Mutational study of a minibinder against a Tremellales 4'-phosphopantetheinyl transferase domain

The target was a 4'-phosphopantetheinyl transferase domain-containing protein from the fungal order Tremellales, and the sequence used may represent a single domain. The site covered an N-terminal strand, neighbouring helices and nearby loops, with hydrophobic patches set among many arginines.

Target sequence: MLLGIGIDILSLSRFEGVIARRGFQVVAKRICCARELDEFGALRDDPGLRIRYLSGRWAIKEAAYKSLYPHVRTTFRSFDLRKSKGSGQPKLHLIGHTTSKPEQSHGDGDSNIDVEEVDLVASLSHDAGVVVGVVIAQRRG

The binder was a 64-residue design with three helices, starting from this sequence: MSEIEKIIKQLKFAIVMLIVELYFKKNGYDDLDAFFDDDDDEAYFYYRRRQYEYIYRIFQRRMQ

A model of the two together, with the target as the first chain:
Amino acid sequence: MLLGIGIDILSLSRFEGVIARRGFQVVAKRICCARELDEFGALRDDPGLRIRYLSGRWAIKEAAYKSLYPHVRTTFRSFDLRKSKGSGQPKLHLIGHTTSKPEQSHGDGDSNIDVEEVDLVASLSHDAGVVVGVVIAQRRG
Amino acid sequence: MSEIEKIIKQLKFAIVMLIVELYFKKNGYDDLDAFFDDDDDEAYFYYRRRQYEYIYRIFQRRMQ
Repeated sequence: MLLGIGIDILSLSRFEGVIARRGFQVVAKRICCARELDEFGALRDDPGLRIRYLSGRWAIKEAAYKSLYPHVRTTFRSFDLRKSKGSGQPKLHLIGHTTSKPEQSHGDGDSNIDVEEVDLVASLSHDAGVVVGVVIAQRRG
Repeated sequence: MSEIEKIIKQLKFAIVMLIVELYFKKNGYDDLDAFFDDDDDEAYFYYRRRQYEYIYRIFQRRMQ
């Protein structure tokens, strides 16, 4: 069952500005889940590689959030972007969701959706100083 | 509603939201700075949900 489709477009120059002002570690901690933060820390000391890692995750996780509206409440750290061993194709995993206390019922939709019931199909593209993320959210069975 | 109609509706909404966001960015709103200025992730996404709810309701009425 289709839950939603999300699209996000990110300016690399604006994102680089955030990195320059706040530093890689501060930005990584706000975007990455624990596994991704470990992976980020193991990357080569290459600013381009690090920017690409973080900017891609911003774009894809914004798109993922949009694809799950209004059915599942998430933050950036609710998602883990992994590579498939077989194809190397990116696979986005929903590893948790947040329960906001102030307005839990407004726009929530199906609040009993389990994280294991959610399948996220994701695509990421980089070109011309822009990062584009597209996510399709589907409910299994 | 057919599965194809559901997909088209979701794609239209995704495009509308993208256009609205691009319009706000062009007019000086910067969600990147807003996110990193406040370390409360849930507050950021709560505000985003309210924005989406408003636009979604308008979109639903226009599609009648």

All structures and outcomes here were computed rather than measured, with effects on binding inferred from models of each complex. Each variant was built on the best design up to that point, called the reference, and compared with it. Mutated positions always belong to the binder.

Variant 1 changed Y to S at position 44, in helix 3, where the tyrosine hydrogen-bonded to target E62. Introducing serine was predicted to preserve affinity, and the starting design remained the reference. The serine lost that bond and only grazed target R30, while several contacts shifted elsewhere. The bond to E62 therefore seemed dispensable, or easily compensated.

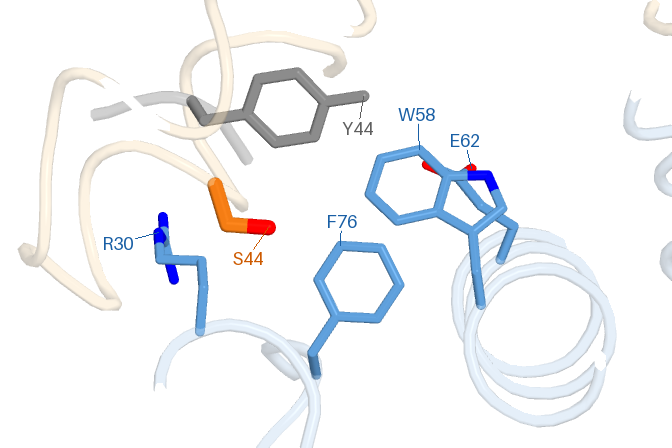
Y to S at position 44, with the old side chain in gray, the new one in orange, and target R30, W58, E62 and F76 in blue. These views use one predicted model apiece and draw its polar contacts as dashes; a bond that most other predictions lack is treated as absent in the text.

Variant 2 changed E to V at position 53, in helix 3, where the binder backbone hydrogen-bonded to target Y69. This mutation left predicted affinity about as it was and was not kept. Valine retained the backbone bond and rested against Y69, suggesting that a little extra nonpolar contact here brought no net benefit.

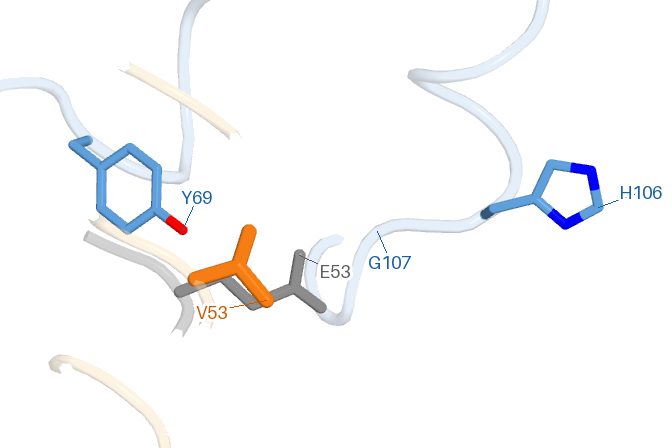
E to V at position 53, shown with target Y69, H106 and G107.

Variant 3 combined A to I at position 14 with E to D at position 42. The alanine, in helix 1, lay against I5 and I7 of the target strand, and the glutamate, in helix 3, touched and hydrogen-bonded to target T98. In this variant, modelled recognition of the target was poorer than in the reference, and the pair was dropped. Isoleucine reached the same strand residues, but binder Q10 lost contact with target L2 and I5, and aspartate no longer bonded to T98. Crowding at the strand or the shorter acid could each have been responsible.

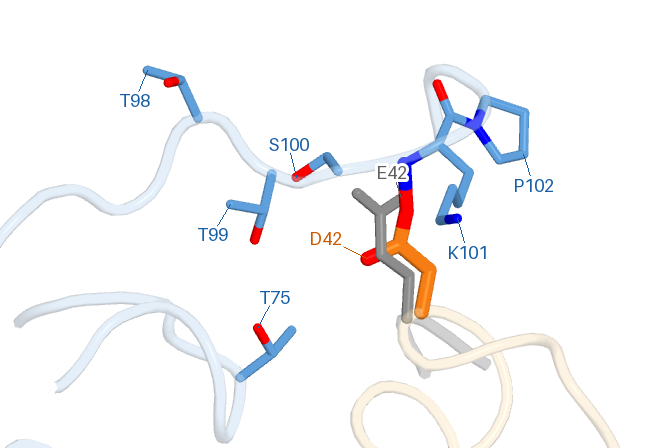
E to D at position 42, shown with target T75, T98 and T99.

Variant 4 changed E to D at position 53, shortening the residue whose backbone bonded to target Y69. The result was predicted to be a tighter binder and became the reference. Aspartate kept the backbone bond and added a side-chain hydrogen bond to Y69. Binder F13 also came against that tyrosine, and binder R49 bonded to the backbone of target P70. The shorter side chain probably placed its carboxylate where it could accept a bond from the tyrosine, something glutamate had not done and valine could not do.

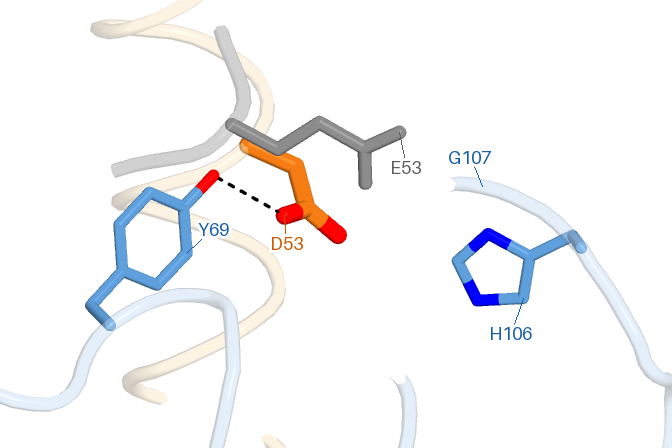
E to D at position 53, shown with target Y69, H106 and G107.

Variant 5 changed F to L at position 36, in helix 2. The ring sat among target V18, R22, V27, R30, I31 and W58. Computed affinity after the mutation stood roughly level with that of the reference, which was retained. Leucine still touched R22, V27 and R30, and its backbone bonded to R30 instead of R22. A fairly large aliphatic group apparently covered enough of this patch, where the hydrocarbon stems of arginines can serve as packing surfaces.

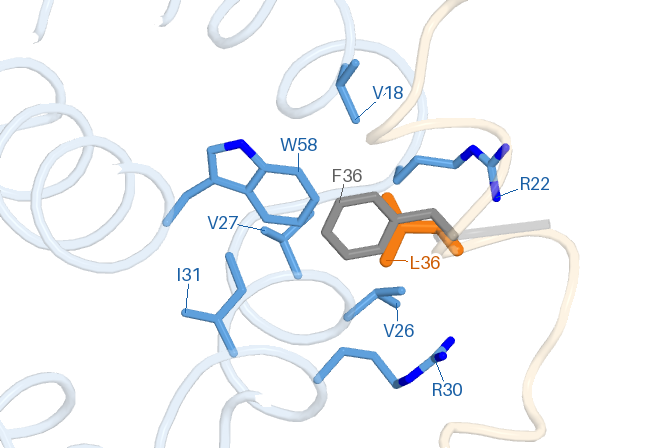
F to L at position 36, among target V18, R22, V27, R30, I31 and W58.

Variant 6 combined L to D at position 18 with D to E at position 39. The leucine, in helix 1, rested on target I9, while the loop aspartate only brushed target R30. Introducing both mutations sharply lowered predicted affinity, and neither was kept. Binder D18 formed a salt bridge with target K66 but lay close to the like charge of target D8, and binder A14 lost contact with target I5. The new glutamate remained peripheral. The contacts pointed to position 18, although this pair alone could not establish that.

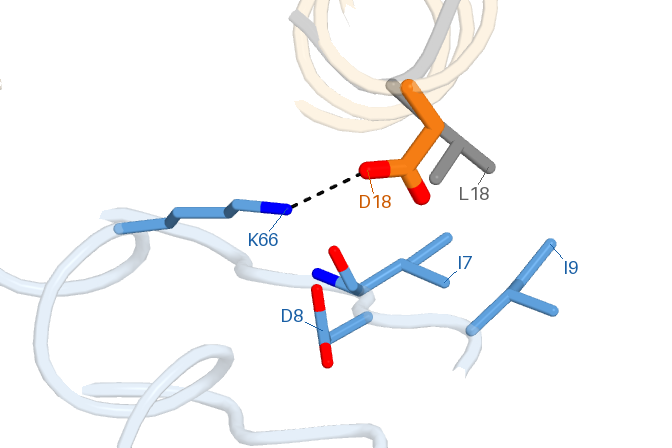
L to D at position 18 in the double mutant, shown with target I7, D8, I9 and K66.

Variant 7 changed L to D at position 18 alone, again replacing the leucine that lay on target I9. This mutation weakened predicted affinity and was discarded. Aspartate touched target I7 and paired with target K66, but the salt bridge apparently did not repay the cost of putting a charge against a largely hydrophobic strand. The loss was smaller than in variant 6, so the mutation at position 39 may have added harm that its contacts did not explain.

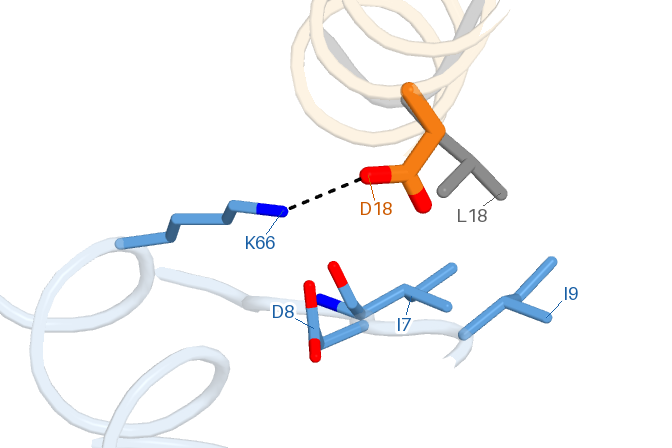
L to D at position 18 alone, shown with target I7, D8, I9 and K66.

Variant 8 combined A to S at position 14 with L to E at position 32. The alanine touched target I5 and I7, and the leucine, in helix 2, nestled among target L10, R14, F15, V18 and W58. Predicted recognition in this variant was poorer, so the reference stood. Serine hydrogen-bonded to the backbone of I5. Glutamate gave up the hydrophobic contacts for a salt bridge with R14, while binder D30 lost its own bridge to that arginine. Sacrificing packing merely to exchange salt bridges was a plausible cause, though the serine may have contributed.

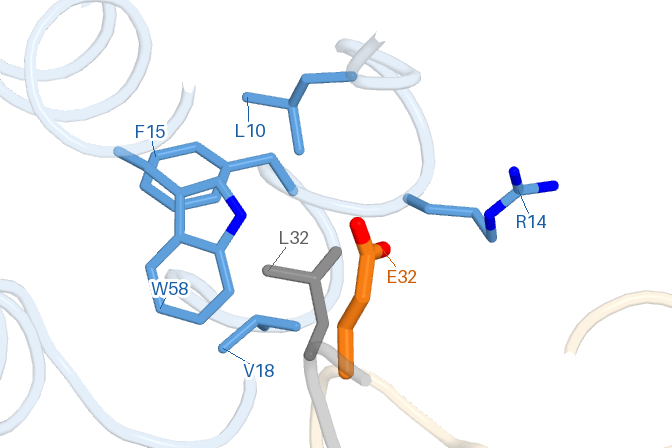
L to E at position 32, among target L10, R14, F15, V18 and W58.

Variant 9 changed F to Y at position 35, in helix 2, where the ring lay against target R30, W58 and F76. The resulting design was expected to bind about as tightly as the reference and was not adopted. Tyrosine preserved those contacts and added a hydrogen bond to the backbone of R30. The hydroxyl seemed to fit, but its bond may only have offset the cost of removing it from water.

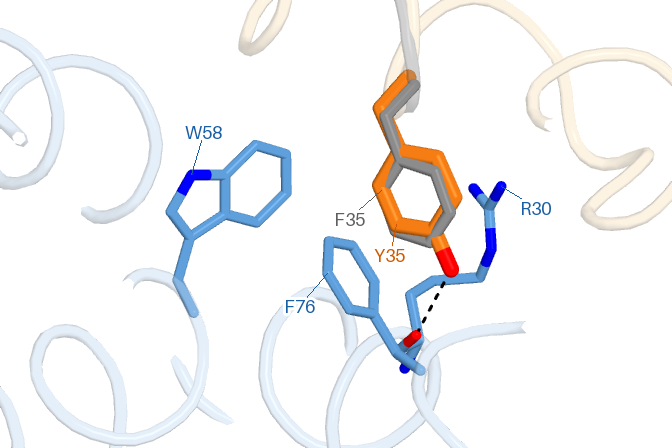
F to Y at position 35, shown with target R30, W58 and F76.

Variant 10 changed L to V at position 32, trimming the side chain that met target L10, R14, F15, V18 and W58. Modelled affinity afterwards stood about level with that of the reference, and leucine stayed. Valine no longer reached L10 or R14 but held on to F15, V18 and W58, which were probably the more important part of this patch.

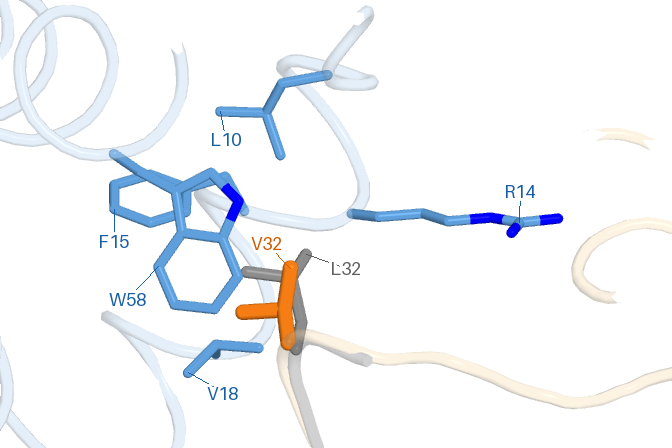
L to V at position 32, among target L10, R14, F15, V18 and W58.

Variant 11 changed F to W at position 35, enlarging the ring beside target R30, W58 and F76. Introducing tryptophan lowered predicted affinity, and it was not kept. Its own partners were unchanged, but binder L32 lost contact with target R14, and binder F36 lost its backbone bond to target R22. The bulkier indole may have nudged helix 2 out of its best fit.

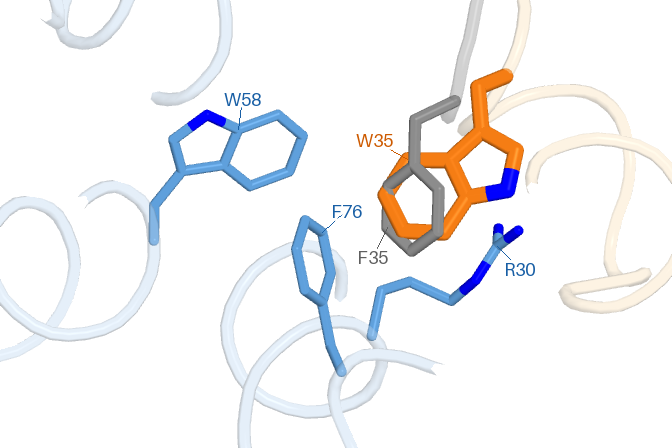
F to W at position 35, shown with target R30, W58 and F76.

Variant 12 changed F to V at position 36, whose ring spanned target V18, R22, V27, R30, I31 and W58. The mutation weakened computed affinity and was set aside. Valine touched only R22, and binder L32 lost contact with target L10 and R14. Since leucine had been tolerated at position 36, the likely need was for hydrophobic reach more than aromaticity. Valine's lower preference for helices may also have counted.

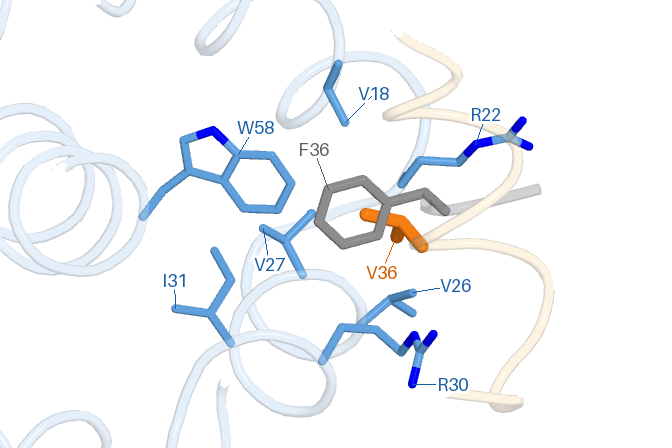
F to V at position 36, among target V18, R22, V27, R30, I31 and W58.

Variant 13 combined L to Y at position 32 with R to A at position 48. The leucine occupied the patch around target F15, V18 and W58. The arginine, in helix 3, formed a salt bridge with target E62 and lay along target Y65, near the like charge of target K66. Modelled recognition was poorer in this variant, and the reference was unchanged. Tyrosine retained all of the leucine's partners, although binder F36 lost its contact with target I31 and its backbone bond to target R22. Alanine scarcely reached Y65. The missing salt bridge and crowding by tyrosine were both reasonable explanations and could not be separated.

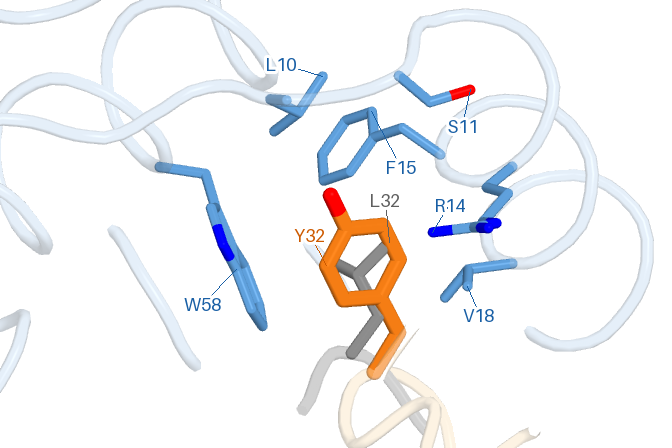
L to Y at position 32, among target L10, R14, F15, V18 and W58.

Variant 14 combined K to R at position 25 with D to G at position 38. In the reference, the helix 1 lysine made only glancing contact with target I9 and R14, and the loop aspartate bonded through its backbone to target R30. The resulting design was predicted to bind more tightly, and both mutations entered the reference. Arginine formed a salt bridge with target D8 and a hydrogen bond to the backbone of I9, while glycine kept the bond to R30. The broad guanidinium group may have suited the strand by engaging an acid and the backbone together. Glycine may also have eased the turn between helices, so neither mutation could be credited alone.

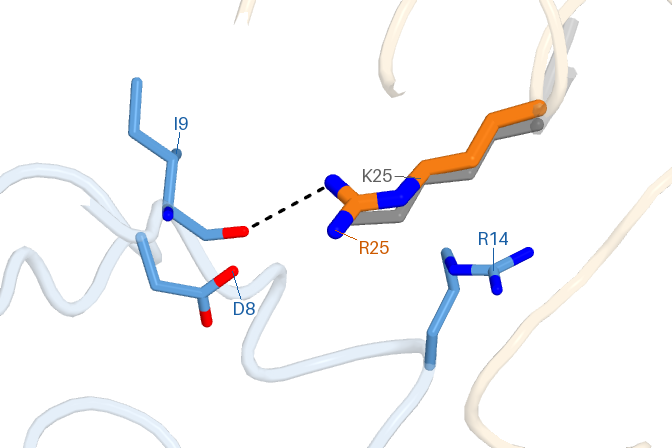
K to R at position 25, shown with target D8, I9 and R14.

Variant 15 combined F to G at position 13 with D to I at position 53. Both old residues met target Y69, the helix 1 phenylalanine by packing and the aspartate by a hydrogen bond. Predicted affinity after these mutations stood below that of the reference, and they were dropped. Glycine made no consistent contact, isoleucine only skimmed Y69, and binder R49 lost its contacts with target P70. A looser hold around Y69 was the likely cause, whichever mutation mattered more, and glycine could also have destabilized its helix.

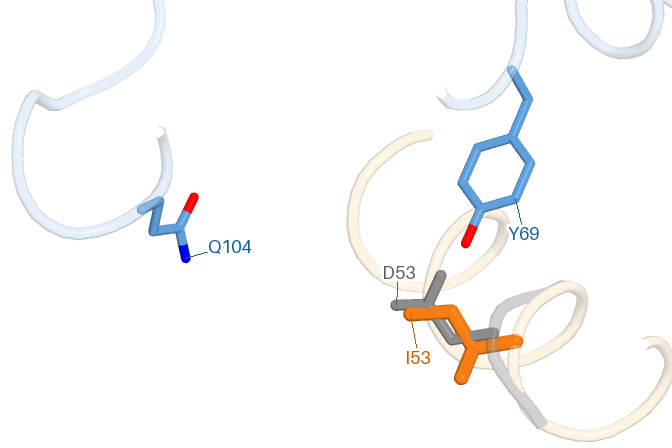
D to I at position 53, shown with target Y69 and Q104.

Variant 16 changed M to L at position 17, in helix 1, where methionine had no persistent contact with the target. Introducing leucine raised predicted affinity, and this design became the reference. Leucine settled against target K66. Being branched and less flexible than methionine, it probably offered a steadier surface to the hydrocarbon part of the lysine.

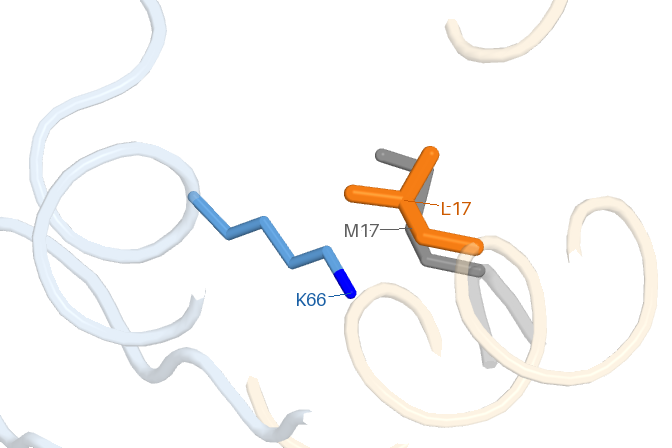
M to L at position 17, shown with target K66.

Variant 17 changed F to L at position 35, replacing the ring that met target R30, W58 and F76. This mutation greatly weakened predicted affinity and was not kept. Leucine touched the same residues, and polar contacts shifted elsewhere, including loss of the salt bridge from binder D31 to target R14. The contacts did not explain so large a drop. Taken with the tyrosine and tryptophan variants, the result suggested that a flat, six-membered ring best fitted the space beside the target's aromatic residues.

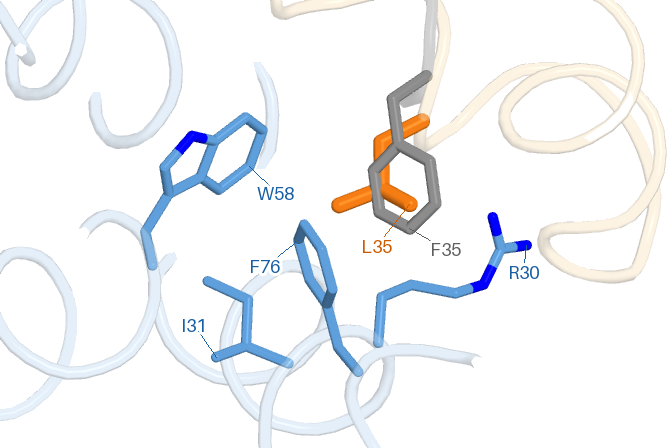
F to L at position 35, shown with target R30, I31, W58 and F76.

The best design overall was variant 16. It carried M to L at position 17, K to R at position 25, D to G at position 38 and E to D at position 53. Its predicted binding was far better than that of the starting design, and its interface was modelled with confidence.

Final sequence: MSEIEKIIKQLKFAIVLLIVELYFRKNGYDDLDAFFDGDDDEAYFYYRRRQYDYIYRIFQRRMQ

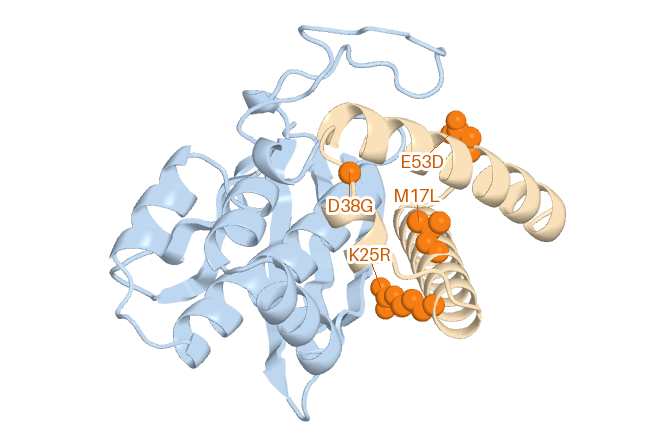
The whole final complex, with the target in pale blue, the binder in pale orange and the side chains that differ from the start as orange spheres.

For this target, the predictions favored a hydrophobic face on binder helix 2, directed at the surface around target W58. Position 35 was selective, accepting phenylalanine or tyrosine but faring worse with tryptophan and much worse with leucine. Position 36 needed the reach of phenylalanine or leucine, with valine falling short, whereas leucine or valine served at position 32. Binder D30, D31, D33, D37 and D41 surrounded this face and paired with target arginines, though their contributions were not tested.

Along helix 1, the predictions favored leucine at position 17 against target K66 and at position 18 against target I9. Arginine at position 25, reaching target D8, was favored together with glycine at loop position 38. On helix 3, the preferred residue at position 53 was aspartate, hydrogen-bonded to target Y69. Binder F13, A14, E42 and R48 seemed prudent to retain, although they were changed only in double mutants. The main things the models argued against were large changes of size or shape at the helix 2 anchors and the exchange of hydrophobic packing for an acidic side chain, most clearly at position 18, even when that acid gained a salt bridge.